The target is a PadR-like family transcriptional regulator from Heyndrickxia coagulans.

Target sequence: MLYKDIFALKVYFIQYIPEEKILPLFQDQLDQREQKLSELKSRYQLIFAQREEKMGLVADELGHYLVLTKAISREESYVDWLKKSIRFIRQKR

Starting antibody Fv, with heavy chain (HC) and light chain (LC) each numbered sequentially: VH: QVQLQESGAEVMKPGASVKISCKATGYLLSVINLEWVKQRPGHGLEWIGEIDPNKGEAYYNEKFKGKATFTADTSSNTAYMQLSSLTSEDSAVYYCARLQSNRGYWGQGTTLTVSS VL: DIELTQSPATLSVTPGDSVSLSCRASQSIGGNLHWYQQKSHESPRLLIKYASTLMSGIPSRFSGSGSGTDFTLSINSVETEDFGMYFCQQIYNNYITFGGGTKLEIK

Every structure and change in binding described here is computed, and none has been confirmed by measurement.

Q: The first trial changes L to F at HC position 28, in CDR-H1. The leucine rests on target K41, and its backbone hydrogen-bonds to target S38. Would you keep this edit or drop it?

A: Keep it; predicted binding improves, and this becomes the working design. HC F28 packs against target K41 and S42. The broader ring probably covers this stretch of helix better, outweighing the lost hydrogen bond.

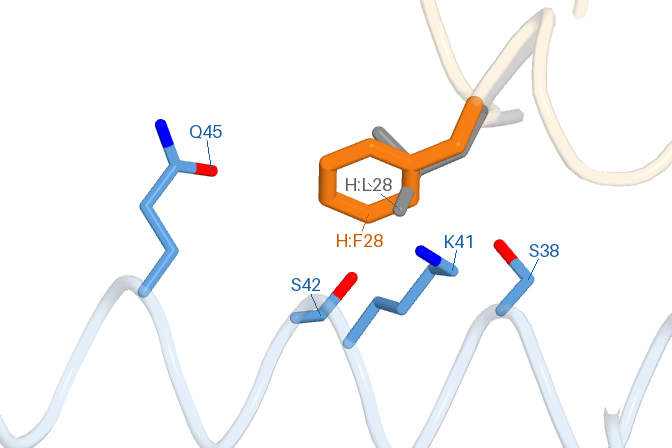
L to F at HC position 28 near target S38, K41, S42 and Q45, with the old side chain gray, the new one orange and target residues blue. Throughout, dashed lines are the polar contacts of just the one model drawn; the text follows the consensus of the predictions, so the two can differ.

Q: HC R98, in CDR-H3, forms a salt bridge with target E34. What does R to H at position 98 do to affinity?

A: It leaves predicted affinity about unchanged, so the arginine stays. The shorter histidine makes no lasting contact, which suggests the bridge contributes little.

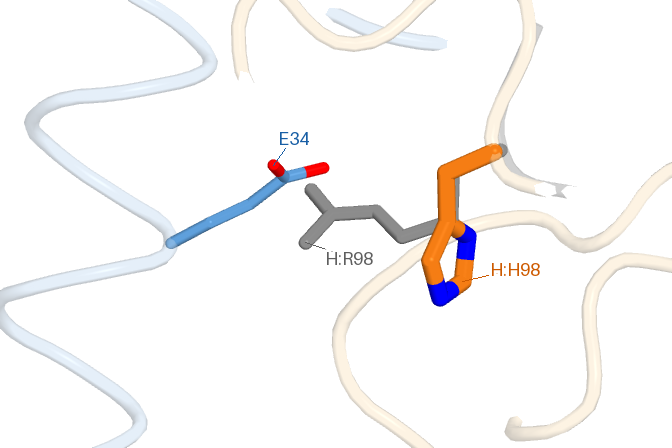
R to H at HC position 98, with target E34.

Q: HC F28 lies on target K41 and S42, and HC V31 on target E34, L37 and K41. LC N94, in CDR-L3, touches target R87 and R90. How is binding affected by F to S at HC position 28, V to G at HC position 31 and N to Y at LC position 94?

A: Very negatively, in the prediction, and all are discarded. The serine and glycine only graze the target, while the tyrosine trades target R87 for Q91. Lost CDR-H1 packing is a plausible cause, though no edit is isolated.

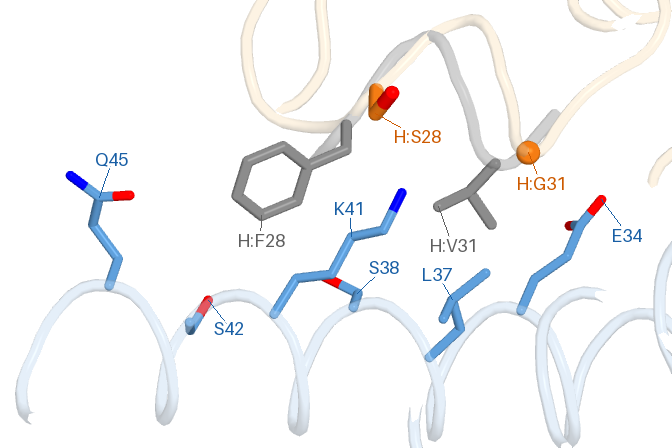
V to G at HC position 31 and F to S at HC position 28, with target E34, L37, S38, K41, S42 and Q45.

Q: HC Q100, in CDR-H3, hydrogen-bonds to target Q27 and R90. LC N32, in CDR-L1, only brushes target L23, P24 and R93. Can Q to N at HC position 100 with N to L at LC position 32 out-bind the working design?

A: Yes, it is predicted to, and both edits carry forward. HC N100 retains both hydrogen bonds, and LC L32 settles onto target L23 and P24. Leucine suits that nonpolar patch, but either edit could contribute.

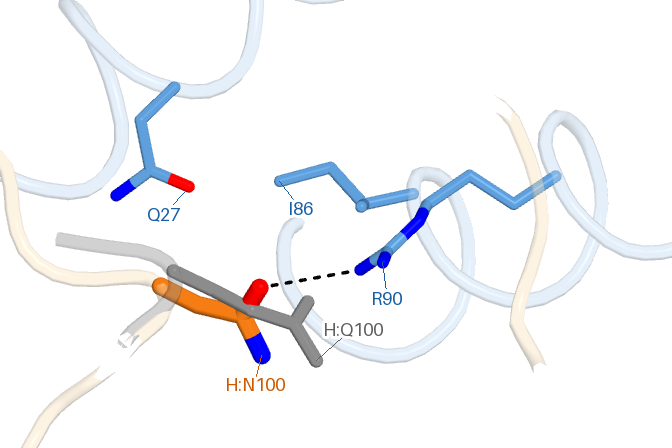
Q to N at HC position 100, with target Q27, I86 and R90.

Q: HC V31 packs on target E34, L37 and K41, and its backbone bonds to target K83. Would you keep or drop V to K at position 31?

A: Drop it; predicted binding suffers badly. The backbone bond survives, but the lysine packs only on target L37. It probably fits poorly and brings an unwelcome positive charge near target K41 and K83.

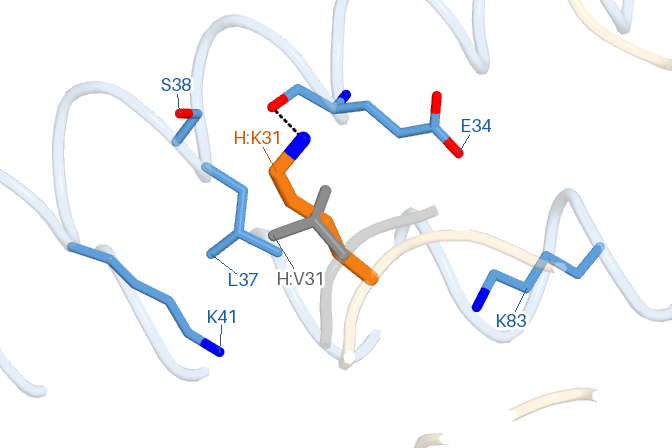
V to K at HC position 31, with target E34, L37, S38, K41 and K83.

Q: HC V31 still sits against target L37 and its neighbors. HC N54, in CDR-H2, has no stable partner, and LC G30 hardly reaches target E20. What do V to I at HC position 31, N to K at HC position 54 and G to L at LC position 30 do to affinity?

A: They raise predicted affinity, and all join the working design. HC I31 extends the packing to target S38 and V79, HC K54 forms a salt bridge with target E76, and LC L30 lies against target E19 and E20. Each adds contact, so the credit cannot be divided.

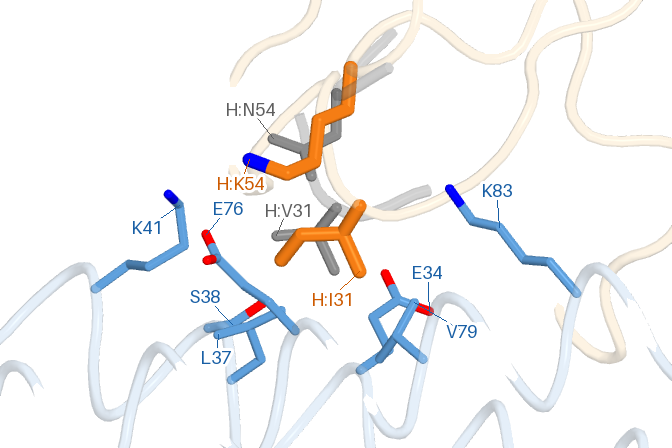
V to I at HC position 31 and N to K at HC position 54, with target E34, L37, S38, K41, E76, V79 and K83.

Q: HC K54 pairs with target E76, and HC N100 bonds to target Q27 and R90. How is binding affected by K to R at position 54 with N to L at position 100?

A: It isn't, really, in the model, so neither is adopted. The arginine pairs with target D80 instead. The leucine keeps the backbone bond to target Q27 and packs on R90 without bonding to it. These look like even exchanges.

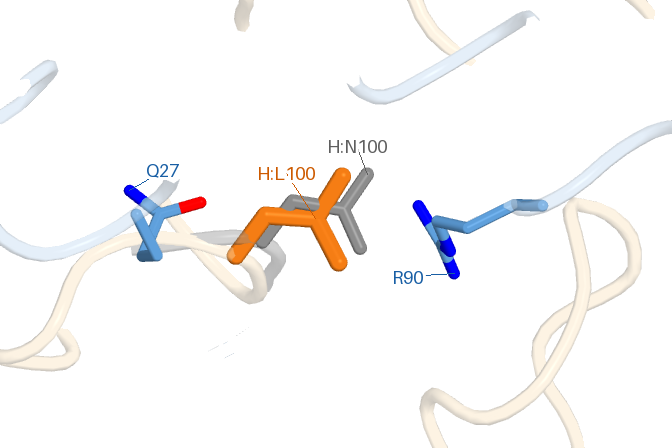
N to L at HC position 100, with target Q27 and R90.

Q: HC Y27, in CDR-H1, now only skims target E34. Can Y to N at position 27 out-bind the working design?

A: No, it is predicted to tie, and the tyrosine stays. The asparagine hydrogen-bonds to target S38 and S42, but HC F28 loses contact with target K41 and Q45. The gain and loss may cancel.

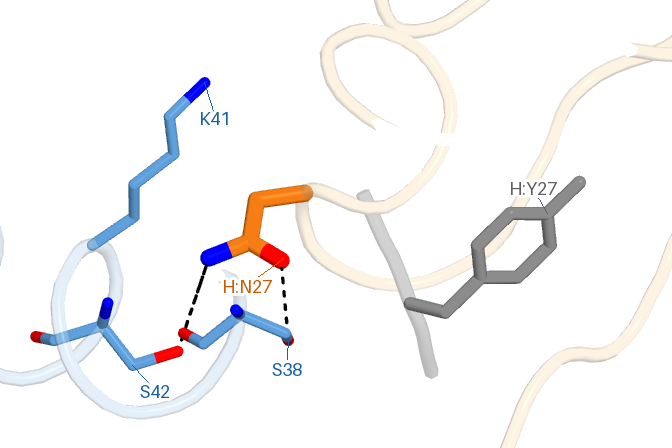
Y to N at HC position 27, with target S38, K41 and S42 and the old binder laid onto the new pose.

Q: HC F28 spans target S38, K41, S42 and Q45. HC D52, in CDR-H2, bridges to target K83, and LC L32 covers target L23 and P24. Would you keep or drop F to L at HC position 28, D to E at HC position 52 and L to V at LC position 32?

A: Drop them; modelled binding suffers. The glutamate preserves the bridge, but HC L28 reaches only target K41, and LC V32 only target L23. Reduced packing is the likely cost, consistent with the first trial.

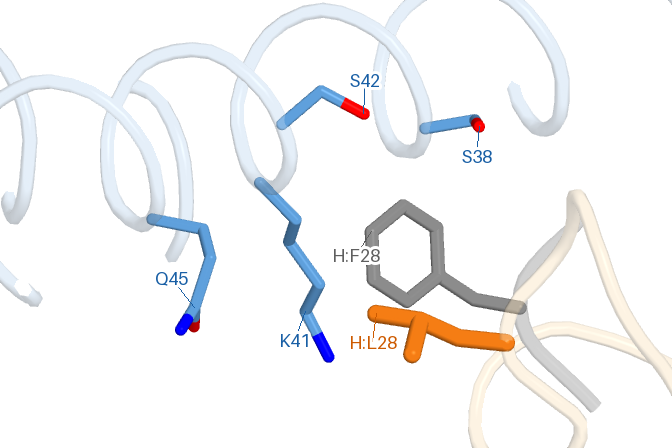
F to L at HC position 28, with target S38, K41, S42 and Q45.

Q: HC F28 covers the helix around target K41, HC I32 touches target L30 and E34, and LC Y92, in CDR-L3, leans on target R93. What do F to D at HC position 28, I to W at HC position 32 and Y to E at LC position 92 do to affinity?

A: They lower predicted affinity sharply and are discarded. The aspartate bridges to target K41, and the tryptophan adds contact with target D31 and a hydrogen bond to E34. The glutamate loses target R93. The new contacts seem not to repay the removal of two aromatic rings, although the tryptophan's bulk could also hurt.

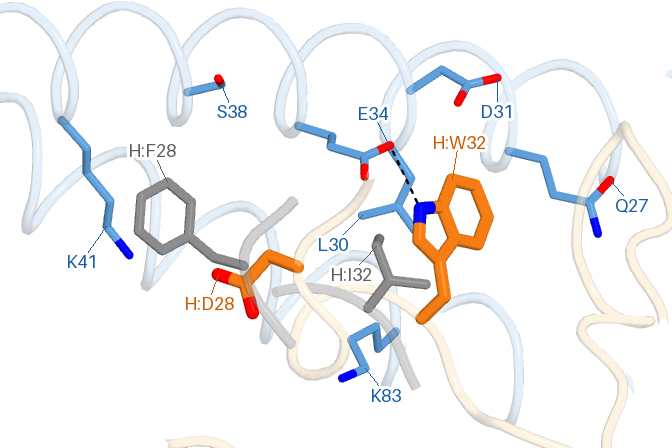
I to W at HC position 32 and F to D at HC position 28, with target L30, D31, E34, S38 and K41.

Q: HC D52 pairs with target K83 while lying near the like-charged target D80, and LC Y92 packs on target R93. How is binding affected by D to A at HC position 52 with Y to F at LC position 92?

A: Very negatively, as computed, so neither stays. The alanine has no lasting contact, and the phenylalanine leaves target R93, making a backbone bond to target R90. Losing the salt bridge may outweigh any relief from repulsion, but the pairing leaves this uncertain.

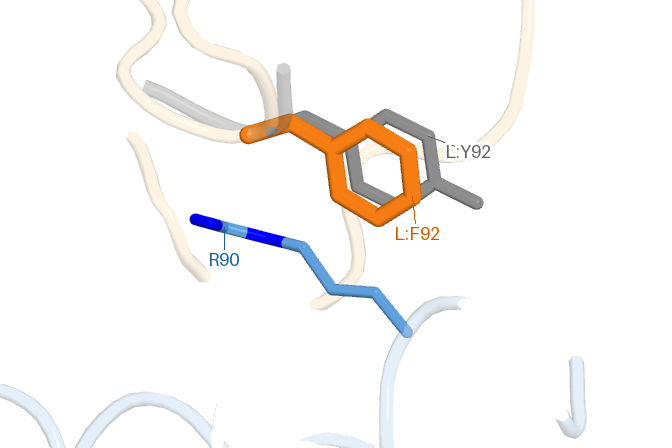
Y to F at LC position 92, with target R90 and the old binder laid onto the new pose.

Q: HC I32 rests on target L30 and E34. Can I to T at position 32 out-bind the working design?

A: No, the prediction is a tie, and the isoleucine remains. The smaller threonine holds on to target E34 alone, so contact with target L30 appears dispensable.

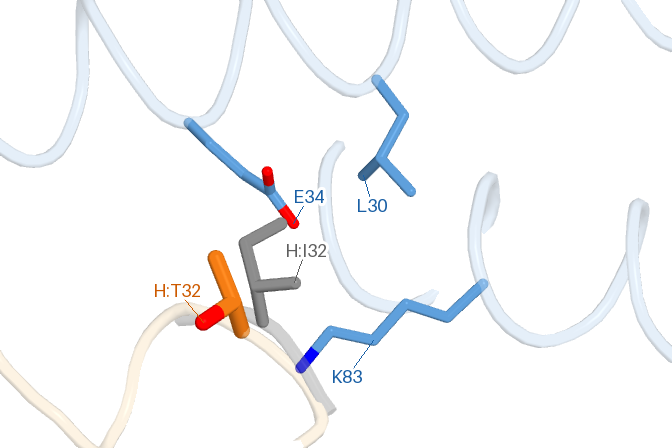
I to T at HC position 32, with target L30, E34 and K83.

Q: LC Y92 lies against target R93. Would you keep or drop Y to W at position 92?

A: Either way; predicted binding hardly shifts, and the tyrosine stays. Tryptophan packs on the same arginine, and its larger ring finds no additional partner.

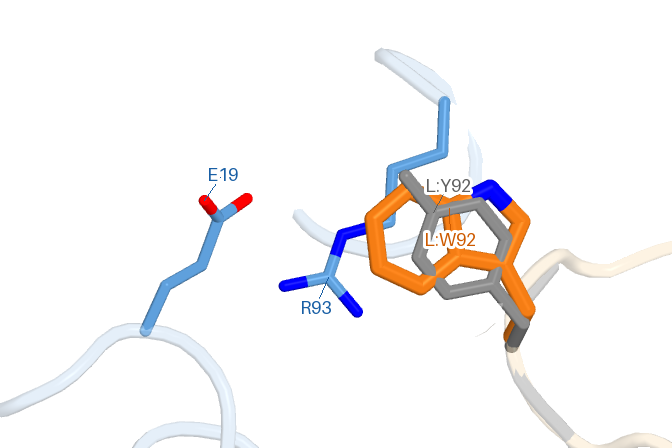
Y to W at LC position 92, with target E19 and R93.

Q: LC G31, in CDR-L1, scarcely touches target E20. What does G to H at position 31 do to affinity?

A: It leaves predicted affinity about level and is not adopted. The histidine packs on target E20 and hydrogen-bonds to its backbone. These contacts do not explain why nothing is gained.

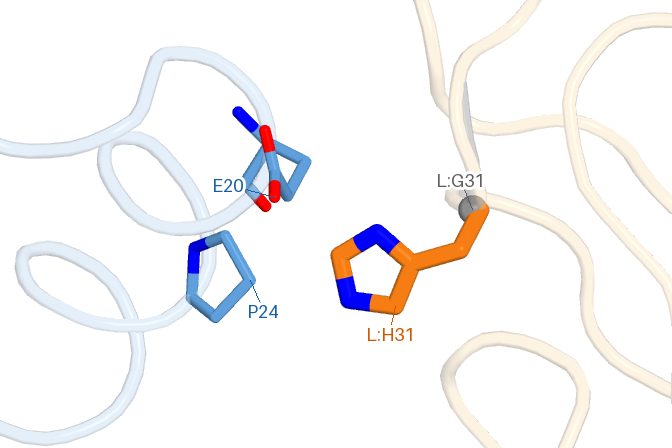
G to H at LC position 31, with target E20 and P24.

Q: LC L32 packs on target L23 and P24. LC I91 and N93 make backbone bonds to target R90, and LC N93 also touches target R93. How is binding affected by three LC edits: L to E at position 32, I to W at position 91 and N to D at position 93?

A: Hardly at all, in the prediction, so the working design stands. The glutamate gives up target P24 but bridges to target R93, the tryptophan adds packing on target R90, and the aspartate nearly loses contact. The gains plausibly balance the losses.

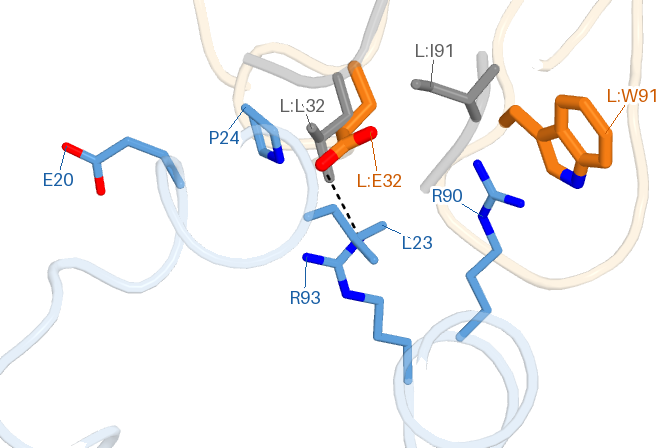
L to E at LC position 32 and I to W at LC position 91, with target L23, P24, R90 and R93.

Q: HC N102, in CDR-H3, hydrogen-bonds to target D28 and D31. Can N to Q at position 102 out-bind the working design?

A: No, it ties in the model, and the asparagine is retained. The longer amide still bonds to target D31 and swaps the bond to D28 for packing on Q27, apparently a fair trade.

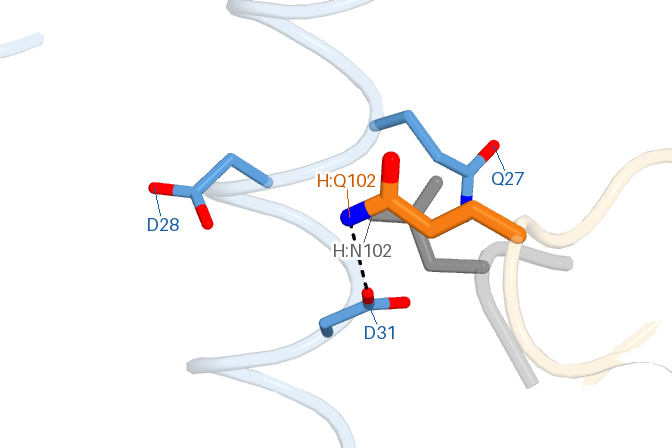
N to Q at HC position 102, with target Q27, D28 and D31.

Q: HC Y27 grazes target E34, and HC N100 bonds to target Q27 and R90. Would you keep or drop Y to T at position 27 with N to D at position 100?

A: Either way; expected binding stays about the same, and neither carries forward. The threonine just brushes target S38. The aspartate keeps the backbone bond to target Q27 but, despite its charge, forms no bridge with target R90. That backbone bond persists with every residue tried here, which may explain the tolerance.

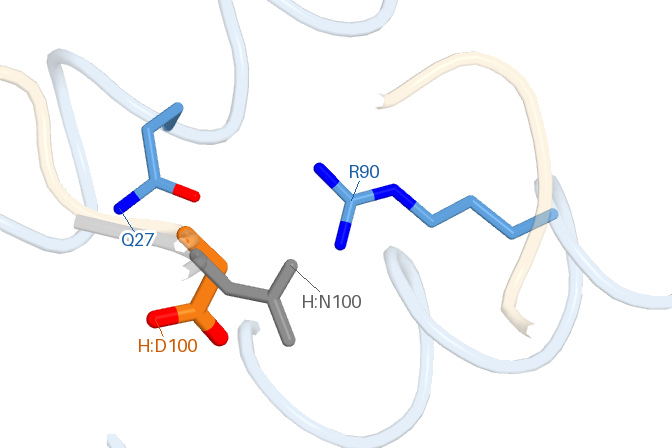
N to D at HC position 100, with target Q27 and R90.

The best design is therefore the one from the sixth trial, carrying HC F28, I31, K54 and N100 with LC L30 and L32. Its interface is modelled with confidence, and it is predicted to bind far better than the start.

Final sequence: VH: QVQLQESGAEVMKPGASVKISCKATGYFLSIINLEWVKQRPGHGLEWIGEIDPKKGEAYYNEKFKGKATFTADTSSNTAYMQLSSLTSEDSAVYYCARLNSNRGYWGQGTTLTVSS VL: DIELTQSPATLSVTPGDSVSLSCRASQSILGLLHWYQQKSHESPRLLIKYASTLMSGIPSRFSGSGSGTDFTLSINSVETEDFGMYFCQQIYNNYITFGGGTKLEIK

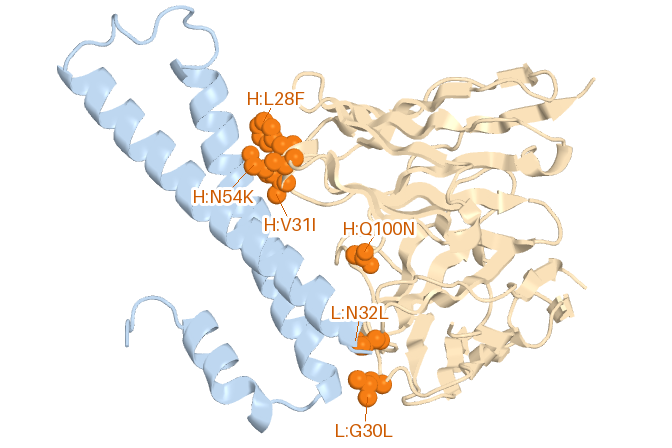
The whole final complex, with the target pale blue, the binder pale orange and side chains that differ from the start as orange spheres.

The predictions favor, above all, close packing of CDR-H1 against the target helix running from E34 to Q45. That means an aromatic ring at HC position 28 and a branched nonpolar side chain at HC position 31, beside target L37. Lysine at position 31 is to be avoided, and every combination that shrinks either side chain is predicted to bind worse.

With less certainty, because these edits come in groups, the predictions favor an acid at HC position 52 for target K83 and a positive charge at HC position 54 for target E76 or D80. They also favor leucines at LC positions 30 and 32, covering the target from E19 to P24, and tyrosine or tryptophan at LC position 92 against target R93. HC positions 27, 98, 100 and 102 and LC position 31 look more forgiving. An extra hydrogen bond or salt bridge does not by itself promise better predicted binding, especially when it costs packing.